Biochemist: The target is a DUF4363 family protein from Bacillaceae: MKMYPILLIAIILLVSTNQFGKDEFNEKIANLEHSLNKEDWVLAKKQMDDLSSYYDKNLWKVQLVGGEAEYKDLYETISRLRILIEEEDRTDSRMELETVKTLIEHIYSF

The starting minibinder is: MKLFSRSRKYSQDDLIKALILELAPIAAKKYGMSPEEVEEAVRPYKKQEALPPPSEMTPPQRAFHEFMRKVLKAL

Predicted structure:
């Protein structure tokens, strides 16, 4: 059993990328925040799908760094945000998106 | 750097999976896991799928999950 490839992979990952997808979550959050501020609901709905798909595809990584309560809260917050964007509710969508930002910061403070 | 950044999500996930699979034998030795228990514990990571809820995790799954969290926290 050899640890060298694991350590090298881990070091490369830490040096060259943000931890387990945090930067990409933040990028998607910022994109959605921008479209919500502009009330561009066509773009906001597409970016909401992008955020949700990223969460679903990357949940296994989120579960490694976050506690159960945190990632369950994140899932529920994303679910509510989707509904609010479908209703084109700018104020409540922005509030829930801020909650998503906060949960991401807590989860990735690992 | 840009090429690595563009393919980072794909190659990043592959690197994390490789890390998990390289650490599995170490966890197996530390926690006395049989090969079958190791396979059970690593299966969600191989498939890159959501982990079971803690209430549905088997003891090998919980042990491996906590081992991985400790390793990653140290990095």
């Amino acid at each position: 059993m050899k640890m060298y490839p694991i350590l090298l992979i881990a070091i490369i990952l830490l040096v060259s990328t943000n931890q387990f997808g945090k930067d990409e979550f933040n990028e998607k959050i910022a994109n959605l925040e921008h479209s919500l501020n502009k009330e561009d609901w066509v773009l906001a709905k597409k970016q909401m799908d992008d955020l949700s798909s990223y969460y679903d595809k990357n949940l296994w990584k989120v579960q490694l760094v976050g506690g159960e309560a945190e990632y369950k809260d994140l899932y529920e917050t994303i679910s509510r945000l989707r509904i609010l964007i479908e209703e084109e509710d700018r104020t409540d969508s922005r509030m829930e998106l801020e909650t998503v930002k906060t949960l991401i910061e807590h989860i990735y403070s690992f | 750097m840009k090429l690595f950044s563009r393919s980072r999500k794909y190659s990043q996930d592959d690197l994390i999976k490789a890390l998990i699979l390289e650490l599995a034998p170490i966890a197996a030795k530390k926690y006395g896991m049989s090969p079958e228990e190791v396979e059970e514990a690593v299966r969600p990571y191989k498939k890159q799928e959501a982990l079971p809820p803690p209430s549905e995790m088997t003891p090998p799954q919980r042990a491996f999950h906590e081992f991985m969290r400790k390793v990653l926290k140290a990095l």

Where do they meet?

Structural biologist: Mainly around the target's helical stretch from L59 to L64, plus its loop residue F20. The binder's three helices and a loop cover this largely hydrophobic patch, with a salt bridge to target K61 and hydrogen bonds to the target backbone. All structures and binding outcomes here are computed, not measured. Each mutant is compared with the best design so far, the reference.

Biochemist: Would the binder substitutions P53Y and K73M disrupt binding?

Structural biologist: Loop residue P53 has no steady contact, and K73 in helix 3 grazes target F110. The pair is predicted to enhance binding and is carried forward. Y53 packs against target Y71 and M73 against F110. Both plausibly bury hydrophobic surface, though their contributions are inseparable here.

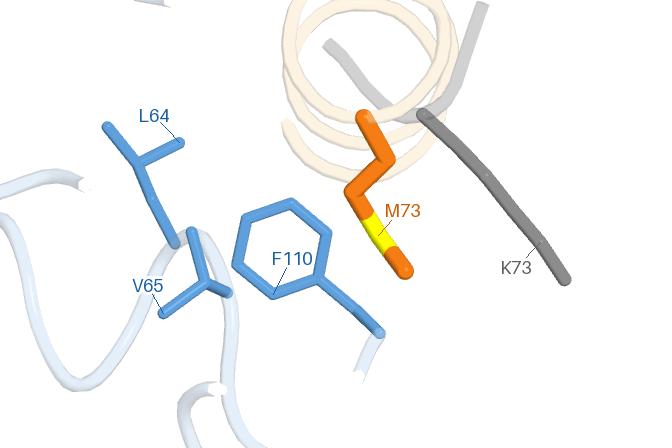
Binder K73M near target L64, V65 and F110, with the old side chain gray, the new one orange and target residues blue. Here and below, any dashes link polar atoms that lie close in one sampled model; the text goes by what most predictions agree on, which may be fewer bonds.

Biochemist: What happens with L19F and E49A?

Structural biologist: L19 in helix 1 has no steady partner, and loop residue E49 brushes target W60. Predicted binding falls sharply. No reliable pose emerges, so contacts cannot tell us which substitution is responsible.

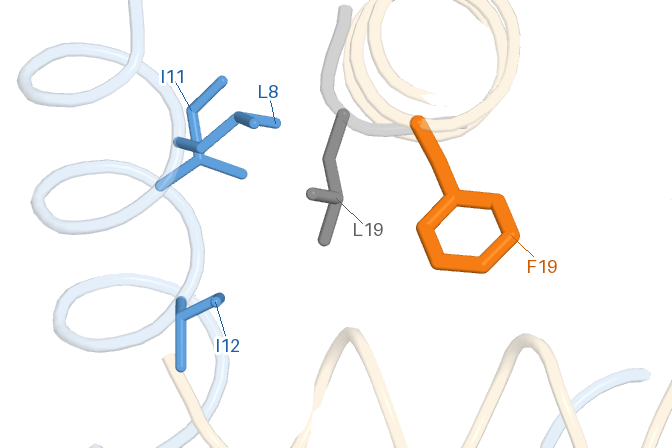
Binder L19F, laid onto the reference pose, near target L8, I11 and I12.

Biochemist: Does the E49R, Y53F mutant bind less or more avidly?

Structural biologist: E49 skims target W60, while Y53 rests on Y71. The prediction is less avid binding. The pose shifts, with F53 touching target Y71 and Y75 and R49 still skimming W60. Either the charge reversal or the lost hydroxyl could be costly.

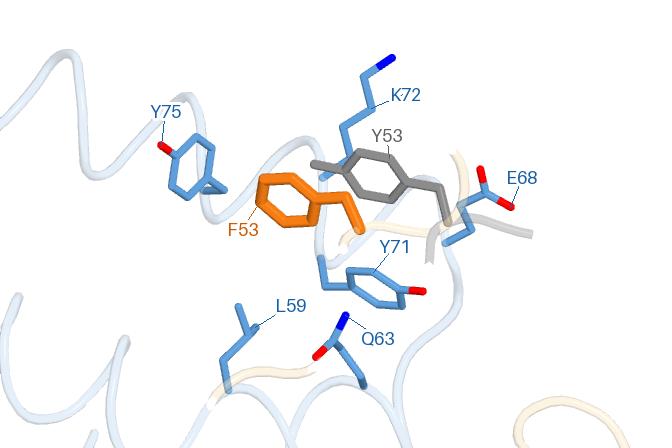
Binder Y53F near target E68, Y71, K72 and Y75.

Biochemist: Would E22G with A50E disrupt binding?

Structural biologist: E22 in helix 1 lacks a steady contact, and loop residue A50 sits against target L59. Yes, modelled binding weakens. E50 still meets L59 in a shifted pose. A charge beside leucine may be unfavorable, or glycine may loosen the helix.

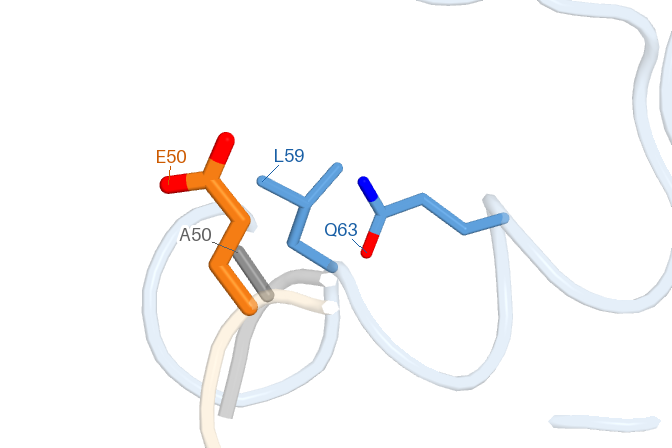
Binder A50E near target L59 and Q63.

Biochemist: Suppose that unengaged glutamate changes alone, as E22R?

Structural biologist: Predicted binding stays put, and so does the reference. R22 reaches target P5 and I6, peripheral contacts that apparently add little.

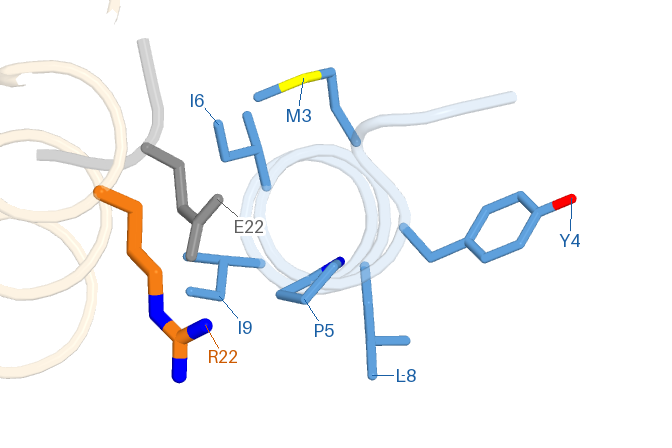
Binder E22R near target P5 and I6.

Biochemist: Is Y45E a weaker or stronger binder?

Structural biologist: Y45 in helix 2 lies against target W60 and L64. The mutant is predicted to be weaker. E45 holds no steady contact, the pose moves, and binder R69 loses its hydrogen bond to target L64. Glutamate probably cannot replace a ring on this greasy surface.

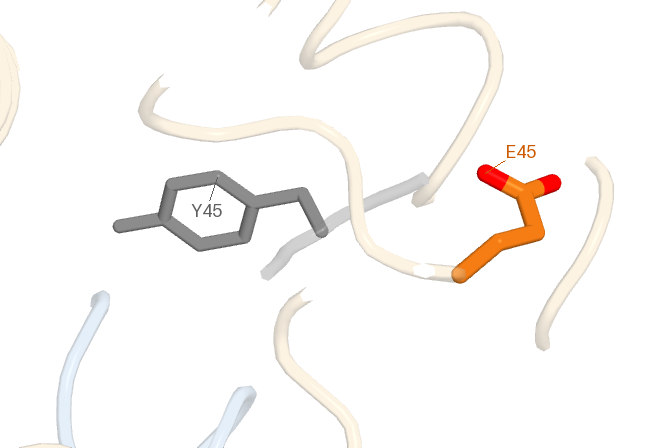
Binder Y45E, with the old binder laid onto the new pose.

Biochemist: Would I16L with L72W hurt?

Structural biologist: I16 in helix 1 touches target F20 and W60, and L72 in helix 3 touches F20 and L64. Yes, computed binding declines. L16 adds target L14 and K61, while W72 trades L64 for V65. Tryptophan may be too bulky, but this pair does not isolate it.

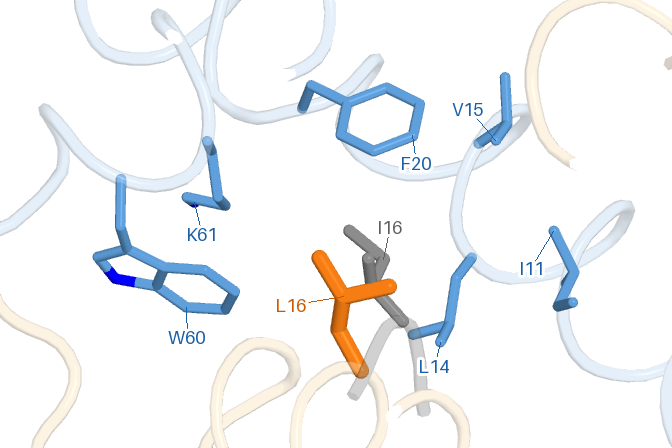
Binder I16L near target L14, F20, W60 and K61.

Biochemist: What does K9L do?

Structural biologist: K9 in helix 1 leans on target E24. Binding is expected to stay about the same, so the reference stands. L9 finds no steady partner, suggesting that contact is dispensable.

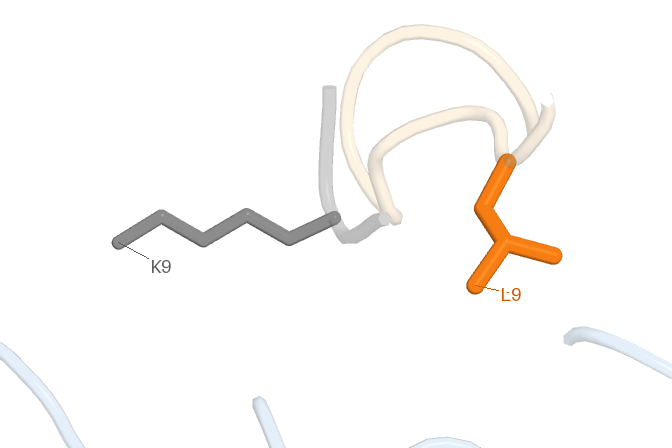
Binder K9L, with the old binder laid onto the new pose.

Biochemist: Does L19P bind less or more avidly?

Structural biologist: L19 has no lasting contact in the reference. The mutant is predicted to bind less avidly. P19 meets target L7 and I11, but the pose shifts and binder D13 loses its packing on W60 and K61. Proline probably distorts helix 1.

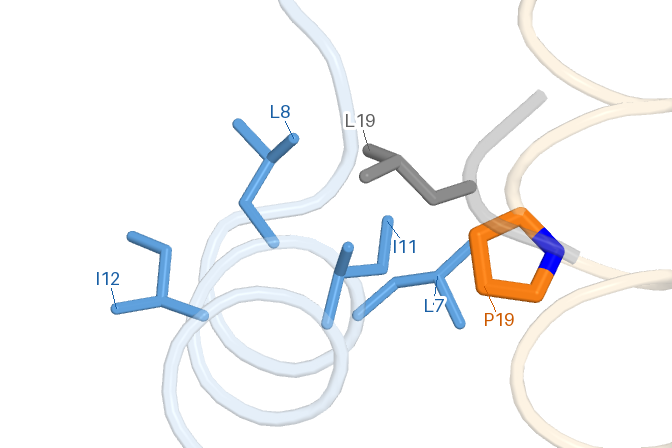
Binder L19P near target L7, L8, I11 and I12.

Biochemist: Would A18Y with R69E disrupt binding?

Structural biologist: A18 in helix 1 makes no steady contact. R69 in helix 3 packs against target L64 and hydrogen-bonds to the backbone of L64 and G66. Yes, severe disruption is predicted. There is no dependable pose to inspect. Glutamate cannot donate those bonds, though Y18 may also contribute.

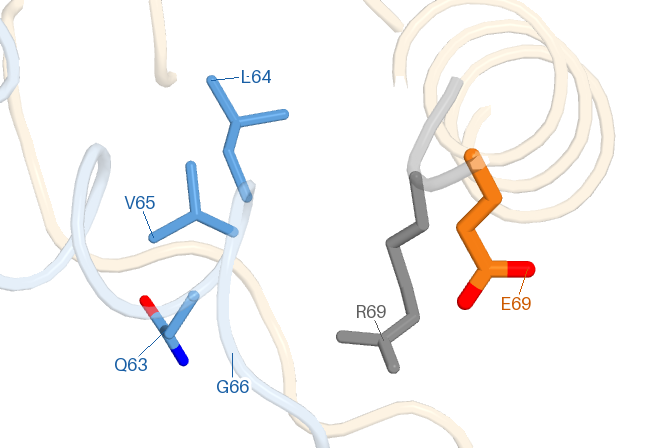
Binder R69E near target Q63, L64, V65 and G66.

Biochemist: What if that backbone-binding arginine changes alone, as R69M?

Structural biologist: Predicted binding decreases. M69 still packs against target L64, but the hydrogen bonds vanish. That suggests arginine's polar tip matters beyond its long nonpolar stem.

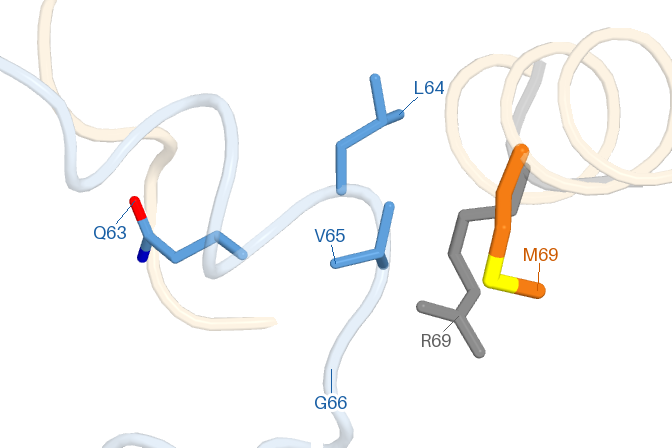
Binder R69M near target Q63, L64, V65 and G66.

Biochemist: Is binding looser or tighter with I20L?

Structural biologist: I20 in helix 1 only grazes target L64. Modelled binding is about equal, and I20 stays. In a shifted pose, L20 meets target I11, F20 and W60, while binder D13, I16 and Q48 lose W60. The gains and losses may cancel.

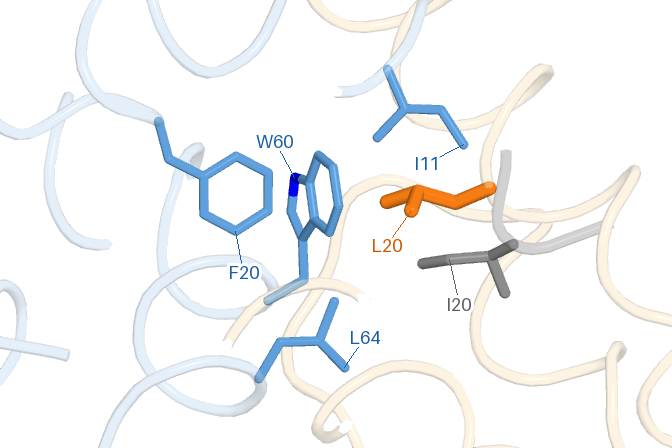
Binder I20L near target I11, F20, W60 and L64.

Biochemist: Would L15F with L19V disturb binding?

Structural biologist: Neither helix 1 leucine steadily touches the target. No, predicted binding looks undisturbed, and the reference is unchanged. The pose shifts, with both new residues meeting target L14 and F15 also reaching A10 and L13. Extra contact here apparently brings no net benefit.

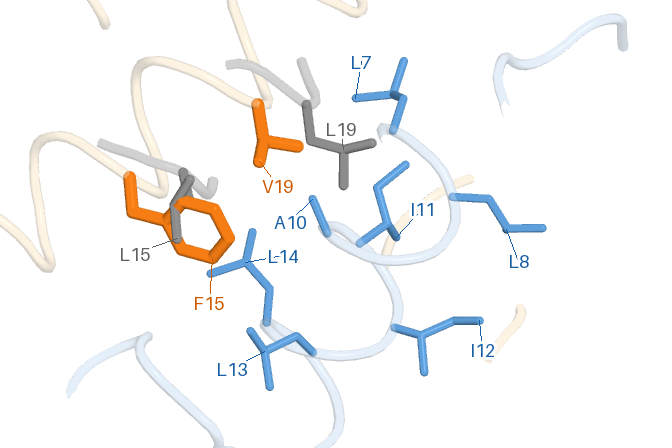
Binder L15F and L19V near target A10, L13 and L14.

Biochemist: What happens with L72I?

Structural biologist: L72 rests on target F20 and L64. Predicted binding increases, making this the reference. I72 keeps F20, while binder S55 gains hydrogen bonds to target E68 and binder L75 meets target L13. Different branching at the same size may let the binder settle better.

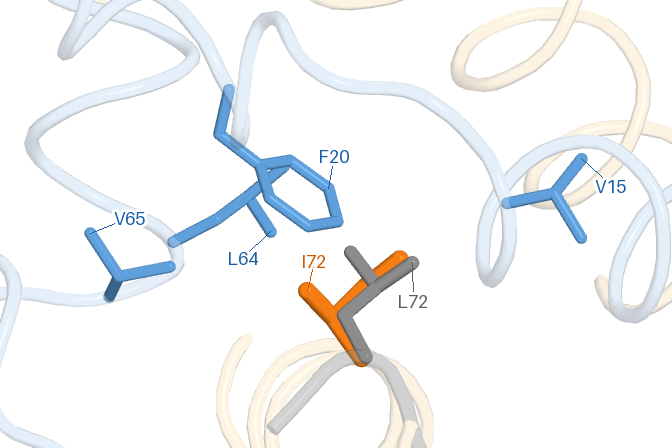
Binder L72I near target V15, F20, L64 and V65.

Biochemist: Does I16L with H65Y bind less or more avidly?

Structural biologist: I16 now touches target L13, F20, W60 and K61, while H65 in helix 3 hardly reaches Q63. More avidly, by prediction, and both are kept. L16 retains all but L13, and Y65 packs against Q63 and hydrogen-bonds to its backbone. Binder Q12 switches its hydrogen bonding to target N18. Tyrosine's longer reach may help, but neither substitution appears alone.

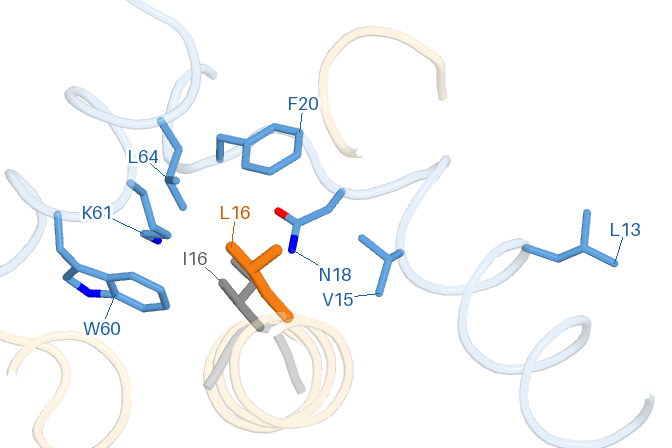
Binder I16L near target L13, F20, W60 and K61.

Biochemist: Would S7L disrupt binding?

Structural biologist: S7 in helix 1 has no steady partner. No, computed binding is about the same, so S7 stays. Leucine finds none either, presumably lying too far away.

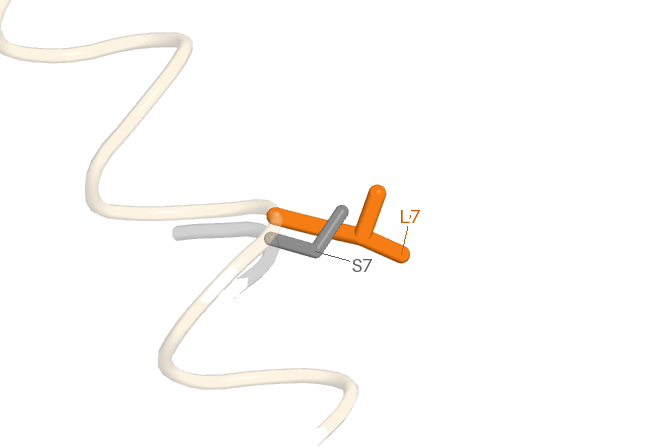
The binder substitution S7L.

Biochemist: What follows from D13I with L51F?

Structural biologist: D13 in helix 1 touches target W60 and forms a salt bridge with K61. Loop residue L51 touches W60 and Q63, bonding to the latter through its backbone. Predicted binding drops steeply. F51 keeps those contacts and adds target L64, whereas I13 retains only W60. The lost salt bridge is the likelier cause, though crowding by phenylalanine remains possible.

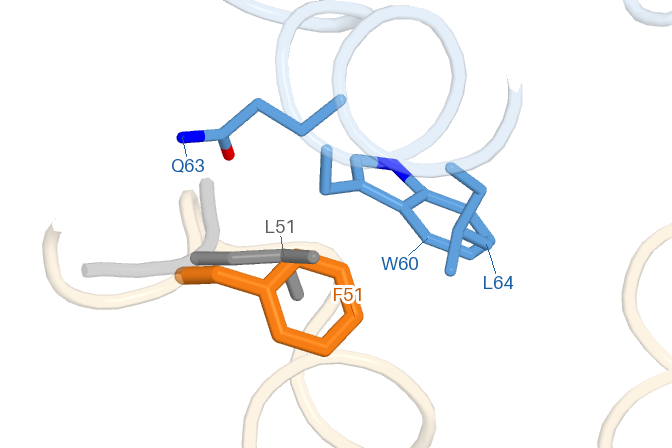
Binder L51F near target W60, Q63 and L64.

Biochemist: Does Y53S bind less or more avidly?

Structural biologist: Y53 lies against target Y71 and K72. The mutant is expected to bind less avidly. S53 merely brushes target E68, binder P54 loses Y71, and binder S55 loses its bonds to E68. The ring probably steadies this part of the loop.

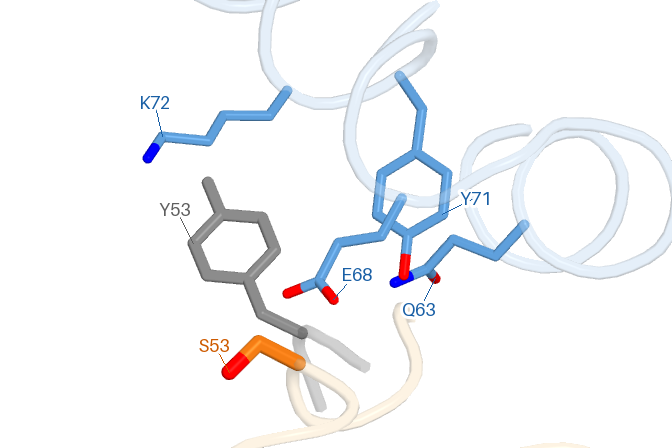
Binder Y53S near target Q63, E68, Y71 and K72.

Biochemist: Which design is best overall?

Structural biologist: The one carrying I16L, P53Y, H65Y, L72I and K73M, predicted to bind far better than the start: MKLFSRSRKYSQDDLLKALILELAPIAAKKYGMSPEEVEEAVRPYKKQEALPYPSEMTPPQRAFYEFMRKVIMAL

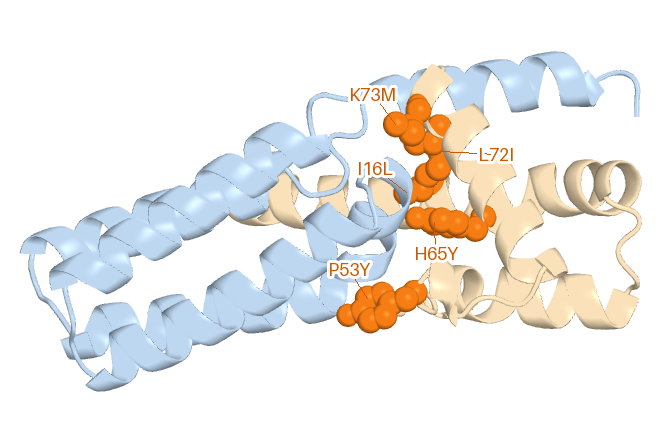
The final complex, with the target pale blue, the binder pale orange and side chains that differ from the start as orange spheres.

Biochemist: What does this target want from a binder?

Structural biologist: The predictions favor hydrophobic cover over target F20, W60 and L64, supplied by an aliphatic residue at binder position 16, tyrosine at 45 and isoleucine at 72. Around that, they favor specific polar partners: arginine at 69 donating hydrogen bonds to the target backbone, and probably aspartate at 13 pairing with target K61. Tyrosine at 53 suits target Y71 and K72. Binder Y65 against target Q63 and M73 against F110 belong to the favored design, though neither has separate evidence.

They argue against glutamate at 45, proline at 19, a small residue at 53 and losing the donor at 69, and more tentatively against great bulk at 72. Added contacts with the target's N-terminal helix do not by themselves promise better predicted binding.